# A helical minibinder for a Pasteurella DUF3284 protein

A tryptophan with two phenylalanines close behind it marks one helix of the target, a DUF3284 domain-containing protein from Pasteurella. The sequence used here may represent a single domain.

Target sequence: MQADYYLSVSPQQLHHFLIQNFCKEMGVQAVTSGQEFTQKIGKKEQQSYRVIVKNCQQYDRFTLEYHTNLGINIVDYHITPQQNGVNVHYSEEYHTDKFLYKTNYWLVGSLWQWFFLRKKRRLFKQIEQYILQEQK

The binder is a 67-residue minibinder with two helices.

Starting sequence: DAFDKERDELERIYDRVEYALKKLASKVGGKDGEKAKKKVDEILSYLRDQIEFNLIQNPPLFFWKKQ

In silico complex, binder last:
């Protein structure tokens, strides 16, 4: 699934924001391509996940590969400059045997994807507002 | 906290979808109605998995939002 989001911020601001939040979650100060982390899920941590930084290209790309008991999901943020801001091309590529059994539900899957992409639009607007307020 | 609020919102949406889908399936009578109920349960299981996965991968977007 994929979508495009426009933000009135610089590529550097958005890329730094995503990396900083990821680093804070992982408990590190910096991250480079190829690094791998293991984390526990939520406050009732009965599960763990592994995340691999597939690409951390300065001001352009941030790619994460999540390995969970639900499957593997590759999350990609591709940042391109626009006139007075950036376009973020967000994409997810999900790989699981569980979804192969449910190929007959692609219309229902598309509805959920639309719903989650719409929620992400609100999150990106909040990110934009946060970055612009921090400039002041 | 914002993560718990997001989880609660997604659970409420799941419950509303569950009610709506089960109500629609109950209007389909006979053997087709039983197939529809089975399909609804599979769809809801898929939705549950998708909600869980999004909560796992979205924290980089959430933790700063209320700071």
């Amino acid at each position: 699934m994929q979508a495009d989001y426009y933000l009135s911020v610089s590529p550097q601001q958005l890329h730094h924001f995503l990396i900083q939040n990821f680093c804070k979650e992982m408990g590190v100060q910096a991250v480079t391509s190829g690094q791998e982390f293991t984390q526990k899920i939520g406050k009732k941590e009965q599960q763990s996940y592994r995340v691999i930084v597939k690409n951390c290209q300065q001001y352009d790309r941030f790619t994460l590969e999540y390995h969970t008991n639900l499957g593997i999901n590759i999350v990609d943020y591709h940042i391109t400059p626009q006139q007075n801001g950036v376009n973020v091309h967000y994409s997810e590529e999900y790989h699981t045997d569980k979804f192969l059994y449910k190929t007959n539900y692609w219309l229902v899957g598309s509805l959920w994807q639309w719903f989650f992409l719409r929620k992400k639009r609100r999150l990106f607007k909040q990110i934009e507002q946060y970055i612009l307020q921090e400039q002041k | 906290d914002a993560f718990d609020k997001e989880r609660d919102e997604l659970e409420r949406i799941y419950d509303r979808v569950e009610y709506a889908l089960k109500k629609l399936a109950s209007k389909v009578g006979g053997k087709d109605g039983e197939k529809a109920k089975k399909k609804v349960d599979e769809i809801l299981s898929y939705l549950r998995d998708q909600i869980e996965f999004n909560l796992i991968q979205n924290p980089p977007l959430f933790f700063w939002k209320k700071q």

All structures and binding outcomes here come from computation, and none from experiment. Each candidate applies script-chosen edits to the running best binder, initially the starting design, and is compared with it.

## The two binder helices

Candidate 1 carries E42Q and P60A in helix 2. The starting design has no reliable placement on the target, so its contacts are unknown. Predicted binding stays about the same, and the edits are dropped. Removing a charge and a proline leaves the placement unresolved.

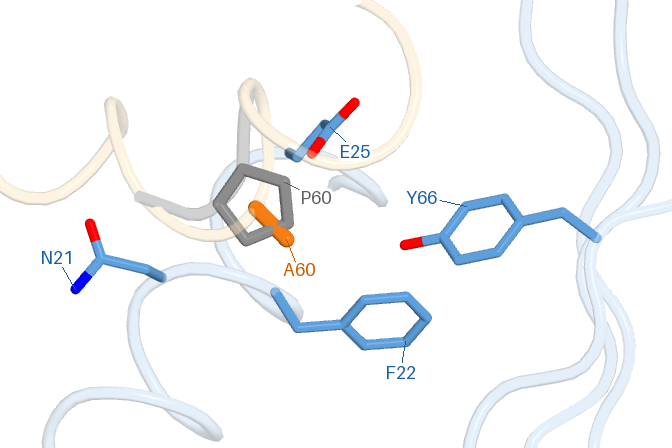
P60A is shown near target Asn21, Phe22, Glu25 and Tyr66, with the old side chain gray, the new one orange and target residues blue. Dashes in these pictures mark polar contacts in a single prediction; the description keeps to bonds found in a majority of the models.

Candidate 2 makes the edit K39I, exchanging a helix 2 lysine of unknown contacts for a branched hydrophobic residue. The predicted effect is neutral, and the starting design stays. No partner can be assigned to the isoleucine.

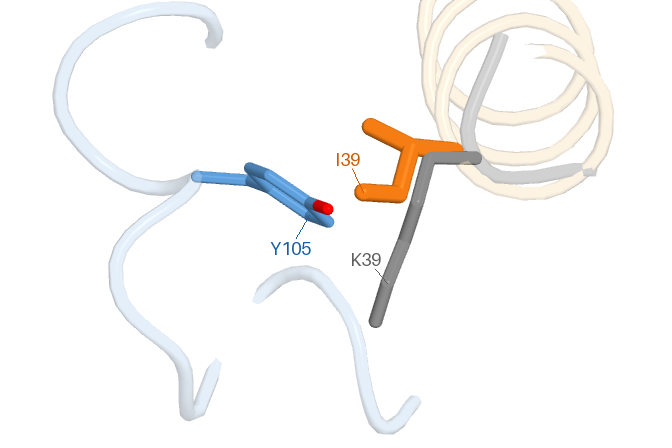
K39I appears beside target Tyr105, with the old binder laid onto the new pose.

Candidate 3 combines V17A in helix 1 with K39R and P60A in helix 2, all at positions without known partners. Expected affinity hardly moves, so none is kept. Two smaller side chains and a different positive group still yield no dependable binding mode.

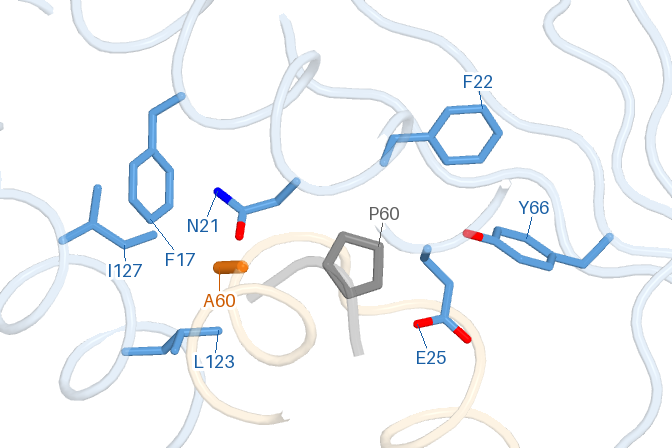
P60A is drawn with target residues including Phe17, Asn21, Phe22 and Glu25.

In candidate 4, E42R reverses the charge of a helix 2 glutamate whose surroundings are undefined. The candidate is predicted to bind about as well as the running best and is set aside. Its position on the target is too uncertain to reveal a charge preference.

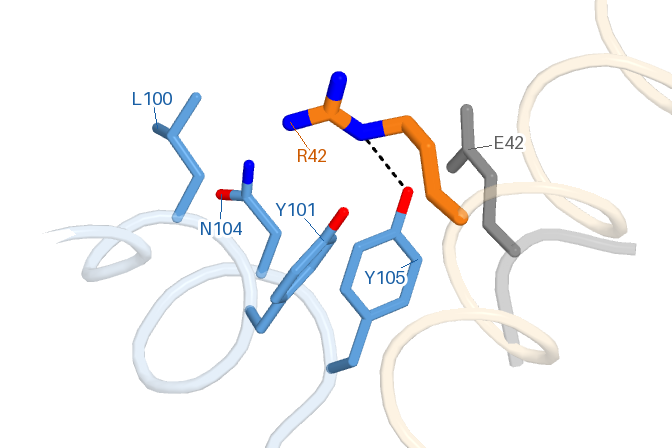
E42R is shown with target Leu100, Tyr101, Asn104 and Tyr105.

Candidate 5 brings L47A, E52A and P60L to helix 2, again replacing residues without established contacts. Predicted binding is essentially unchanged, and the running best stands. Trimming two side chains and exchanging proline for leucine does not settle where the binder sits.

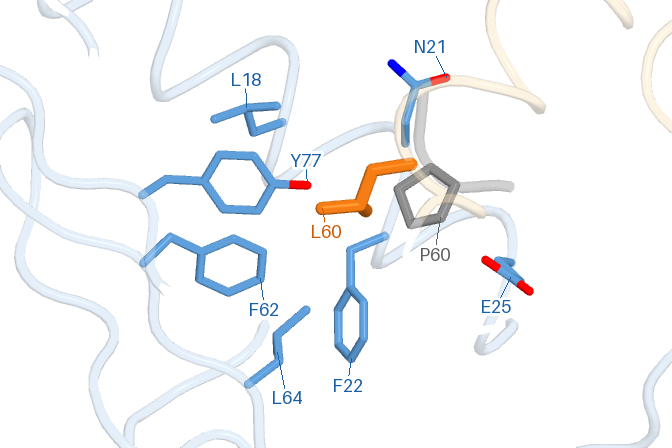
P60L appears among target residues including Leu18, Phe22, Phe62 and Leu64.

Candidate 6 joins D1Y at the N-terminus to L47E and Q57L in helix 2, where the old contacts are likewise unknown. It is predicted to bind worse and is discarded. No trustworthy contacts explain the loss or single out an edit.

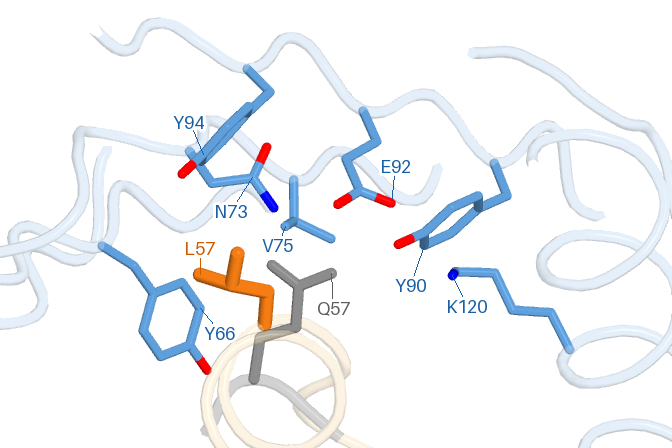
Q57L is drawn with target residues including Tyr66, Asn73 and Glu92.

Candidate 7 applies E52P to a helix 2 glutamate with no assigned partner. The edit is predicted to weaken binding and is not retained. Contacts remain undefined, but proline lacks the backbone amide hydrogen that a helix uses and may distort this segment.

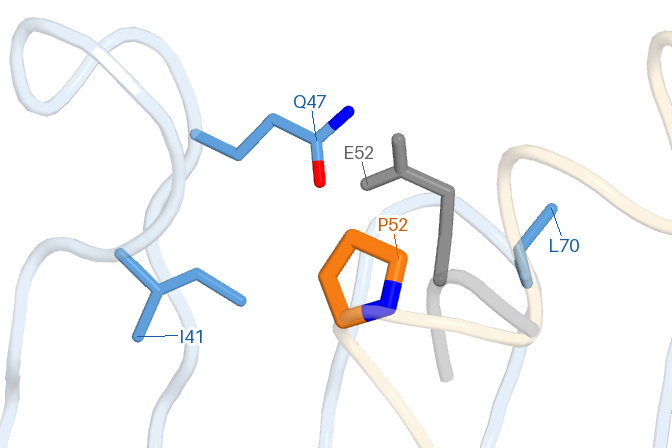
E52P is shown near target Ile41, Gln47 and Leu70.

## The C-terminal part of helix 2

Candidate 8 introduces N54Q, F63H and W64F, replacing residues whose contacts are unresolved. The set is predicted to stabilize the complex and becomes the running best.

The binder now takes a defined position. Its Gln54 hydrogen-bonds to target Glu92 and Lys120 and rests against target Phe116, while its His63 makes a backbone hydrogen bond with target Asn21. Binder Phe64 lies among target Phe17, Gln126, Ile127 and Tyr130. Glutamine's longer reach and phenylalanine's smaller ring may suit these sites, although no edit is tested alone.

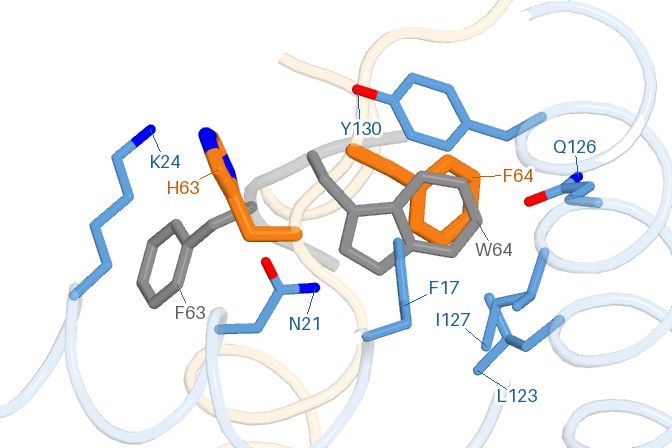
W64F and F63H appear with target residues including Phe17, Asn21, Ile127 and Tyr130.

Candidate 9 makes the edit L61V. Binder Leu61 touches target Leu18, Phe22, Phe62, Leu64 and Tyr77, and its backbone hydrogen-bonds to target Asn21. The predicted effect is negative, so leucine stays. The variant loses its defined placement, perhaps because valine is too short for this hydrophobic pocket and less favorable in a helix.

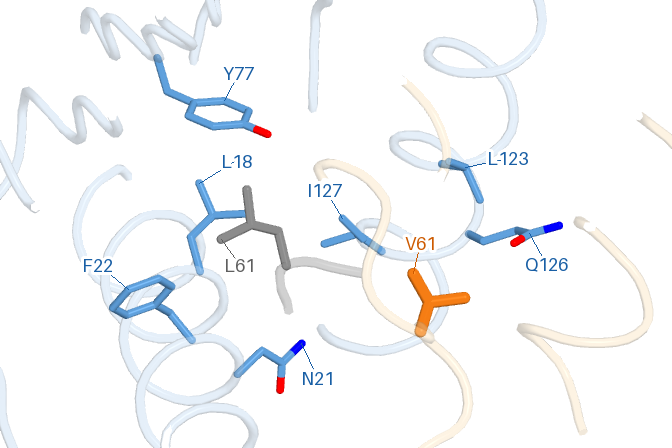
L61V is laid onto the earlier design's pose, near target residues including Leu18, Phe22 and Tyr77.

Candidate 10 combines Q54D, Q57W and P60I. Binder Gln54 hydrogen-bonds to target Glu92 and Lys120, binder Gln57 bonds to target Asn73 and Glu92, and binder Pro60 meets target Phe22 and Glu25. These edits are expected to reduce affinity and are dropped. New contacts cannot be assigned. Aspartate might repel target Glu92 and tryptophan might crowd a polar site, but the three effects are inseparable.

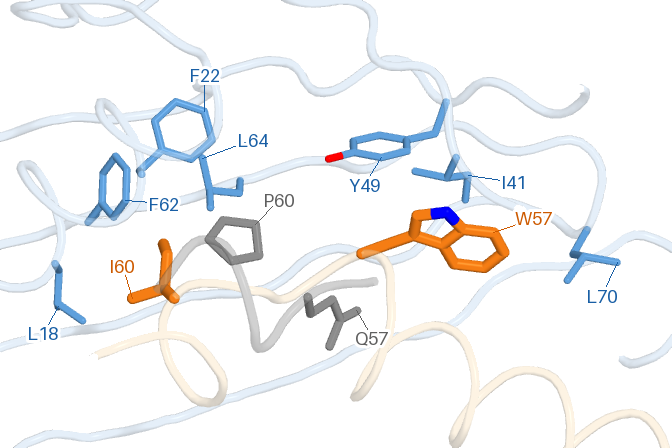
Q57W and P60I are drawn with target residues including Phe22, Ile41, Tyr49 and Phe62.

Candidate 11 carries P60F alone. Binder Pro60 lies against target Phe22 and Glu25 and shares a backbone hydrogen bond with the former. This candidate is predicted to bind far better and becomes the running best.

Binder Phe60 contacts target Leu18, Asn21, Phe22, Glu25, Phe62, Leu64 and Tyr77. Binder Leu61 trades target Leu18 for Leu123, and binder His63 gains contact with target Asn21 and Lys24, while the bond from binder Gln54 to target Lys120 is lost. The large ring probably fills the hydrophobic pocket better than proline. Alanine, leucine and isoleucine bring no predicted gain here, though each comes with other edits.

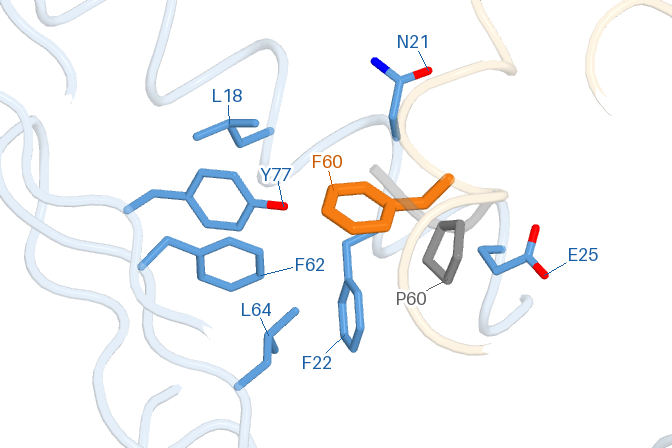
P60F is shown among target Leu18, Asn21, Phe22, Glu25, Phe62, Leu64 and Tyr77.

## Helix 2 along the target's strands and helices

Candidate 12 pairs Q50E with Q57S. Binder Gln50 rests on target Trp112 and Phe116, while binder Gln57 touches target Tyr66 and Val75 and hydrogen-bonds to target Asn73 and Glu92. The pair is predicted to destabilize the complex greatly and is rejected. The binder's placement becomes uncertain. Adding a charge near aromatic rings while shortening a hydrogen-bonding side chain may be more than this particular design tolerates.

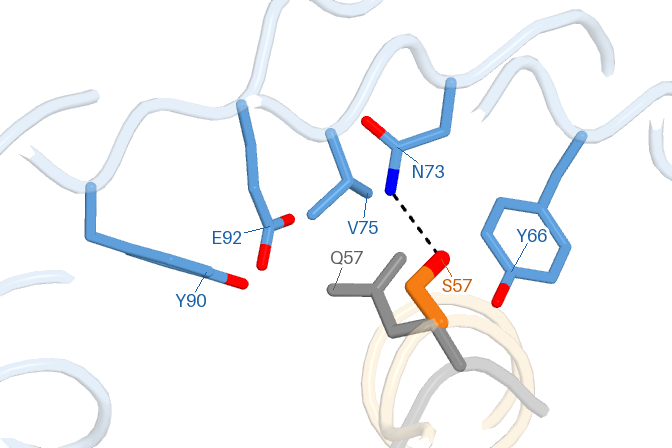
Q57S appears with target Tyr66, Asn73, Val75, Tyr90 and Glu92.

Candidate 13 carries K39I, L47M and P59K. Binder Lys39 has no lasting partner, binder Leu47 touches target Trp112, and binder Pro59 only grazes target Glu25. Together the edits are expected to enhance affinity, and all are carried forward.

Binder Ile39 meets target Tyr105, and binder Met47 keeps the tryptophan contact while adding a backbone hydrogen bond to it. Binder Lys59 touches target Ile41 and forms a salt bridge with target Glu25. Elsewhere, binder Glu11 pairs with target Lys43, and binder Phe60 loses target Tyr77. Charge pairing, added hydrophobic contact and removal of a helical proline could all contribute.

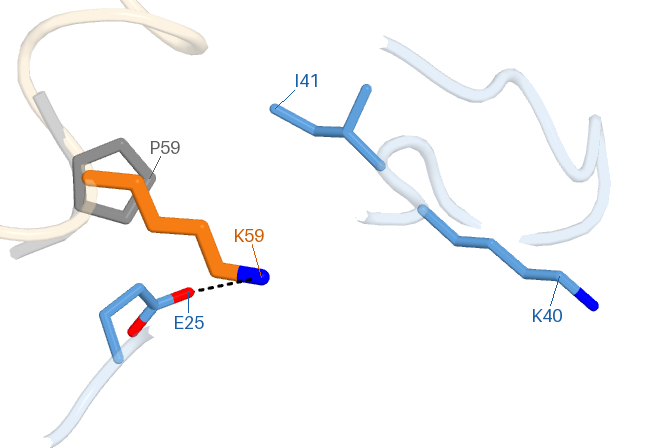
P59K is drawn beside target Glu25, Lys40 and Ile41.

Candidate 14 pairs I51L with Q57S. Binder Ile51 touches target Trp112, and binder Gln57 now hydrogen-bonds to target Tyr90 and Glu92 while touching target Tyr66 and Val75. The predicted effect is positive, making this the running best.

Binder Leu51 lies against target Phe116, and binder Ser57 retains target Tyr66 and the bond to target Glu92. Binder Tyr46 and Met47 gain target Lys102 and Val108, respectively, although the salt bridge from binder Glu11 disappears. Since Q57S also occurs in candidate 12, its effect probably depends on neighboring residues, and leucine may help the helix seat differently.

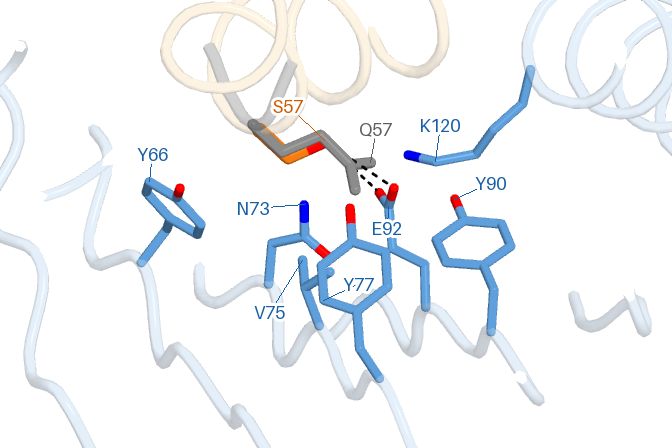
Q57S is shown with target residues including Tyr66, Tyr90 and Glu92.

Candidate 15 combines Q50E, F53N and N58T. Binder Gln50 touches target Tyr94 and Trp112, binder Phe53 covers target Leu70, Gly71, Asn73 and Tyr94, and binder Asn58 hydrogen-bonds to target Lys120. Predicted affinity is about level, and the edits are not kept.

The glutamate touches target Trp112 and Phe116, the new asparagine keeps only target Tyr94, and the threonine preserves the hydrogen bond. Binder Glu50 and Ser57 coexist here without a net penalty, suggesting that their cost in candidate 12 depends on the surrounding sequence.

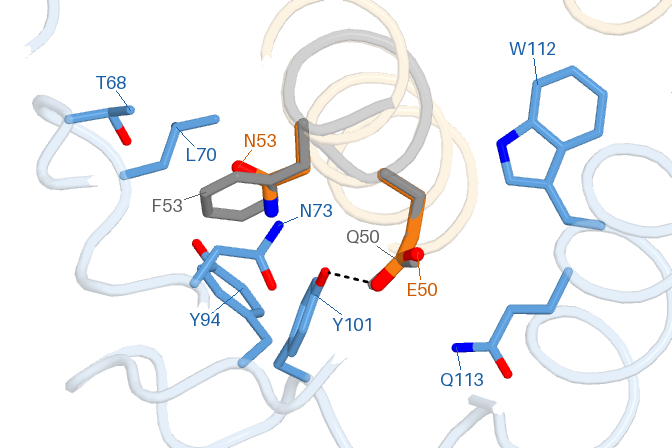
F53N and Q50E appear with target residues including Leu70, Asn73, Tyr94 and Trp112.

Candidate 16 makes the edits S45E, F53N and K65L. Binder Ser45 brushes target Lys98, binder Phe53 covers the patch around target Asn73, and binder Lys65 hydrogen-bonds to target Gln126. No appreciable change in binding is predicted, so the running best holds.

The glutamate forms a salt bridge with target Lys98 and touches target Phe99. The asparagine retains only target Asn73, and the leucine scarcely reaches target Gln126. Gains and losses may cancel.

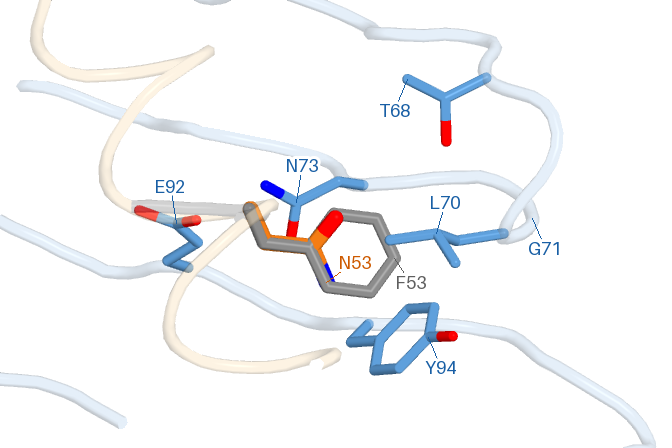
F53N is drawn with target residues including Leu70, Gly71, Asn73 and Tyr94.

## Helix 1 and the surface around target Trp112

Candidate 17 joins I13T in helix 1 to S45E and Q50E. Binder Ile13 touches target Trp112 and Phe115, binder Ser45 grazes target Lys98, and binder Gln50 meets target Tyr94 and Trp112. The predicted effect is neutral, and the edits are left behind.

The threonine keeps both aromatic partners, binder Glu45 forms a salt bridge with target Lys98, and binder Glu50 adds a hydrogen bond to target Gln113. These polar contacts may only repay the cost of shedding water.

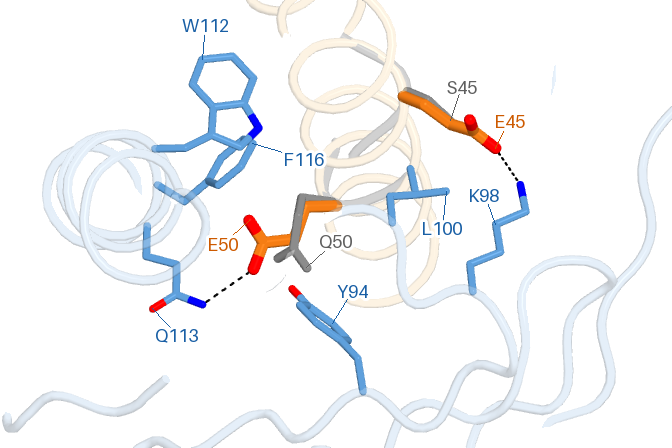
Q50E and S45E are shown with target residues including Tyr94, Lys98, Trp112 and Gln113.

Candidate 18 applies L10V to a helix 1 leucine that contacts target Phe115, Phe116 and Lys119. Expected affinity remains much the same, and leucine is retained. Valine reaches the same partners, while binder Tyr14 and Leu51 gain contact with target Trp112. This position seems to tolerate a shorter hydrophobic side chain.

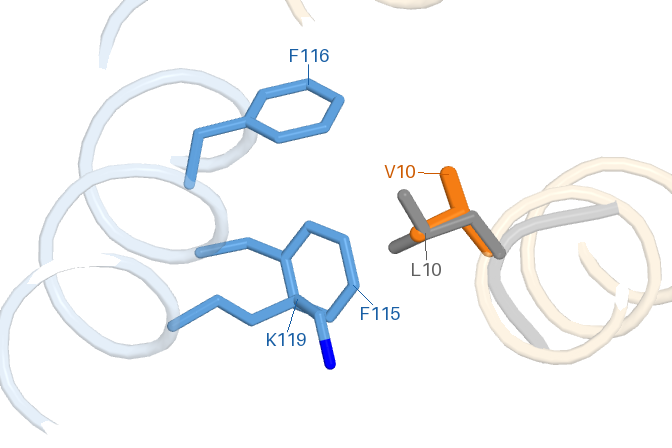
L10V appears beside target Phe115, Phe116 and Lys119.

## The whole interface

The overall best is candidate 14, which is predicted to bind far better than the starting design. It carries K39I, L47M, I51L, N54Q, Q57S, P59K, P60F, F63H and W64F.

Final sequence: DAFDKERDELERIYDRVEYALKKLASKVGGKDGEKAKKIVDEILSYMRDQLEFQLISNKFLFHFKKQ

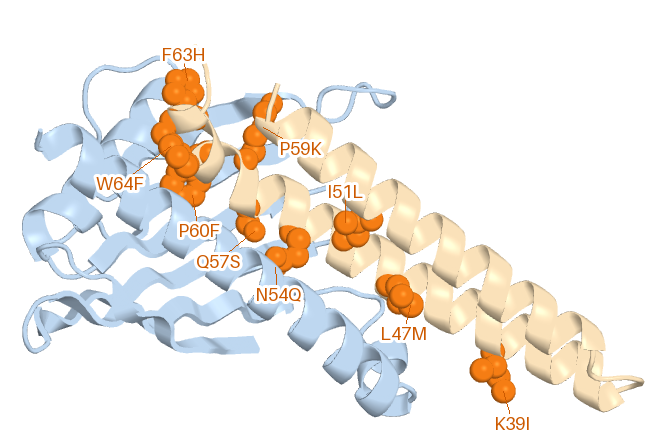
The final complex shows the target in pale blue and the binder in pale orange, with side chains that differ from the start as orange spheres.

The predictions most clearly favor phenylalanine at binder position 60, in the pocket lined by target Leu18, Phe22, Phe62 and Leu64. Beside it, they favor binder Leu61 and, on evidence from grouped edits, binder Phe64 against target Phe17, Ile127 and Tyr130. Grouped edits also support hydrophobic residues at binder positions 39, 47 and 51, facing target Tyr105, Trp112 and Phe116.

Between these hydrophobic contacts, the favored design places neutral hydrogen-bonding side chains at binder positions 54 and 57 near target Glu92, and a positive charge at binder position 59 opposite target Glu25. Binder positions 10, 13, 53 and 58 appear more tolerant, and candidates adding a salt bridge to target Lys98 show no net predicted gain.

The predictions disfavor proline at binder position 52, valine at 61, and the combinations that place leucine or tryptophan at 57. Glutamate at binder position 50 together with serine at 57 calls for caution, because the predicted result depends on the rest of the binder.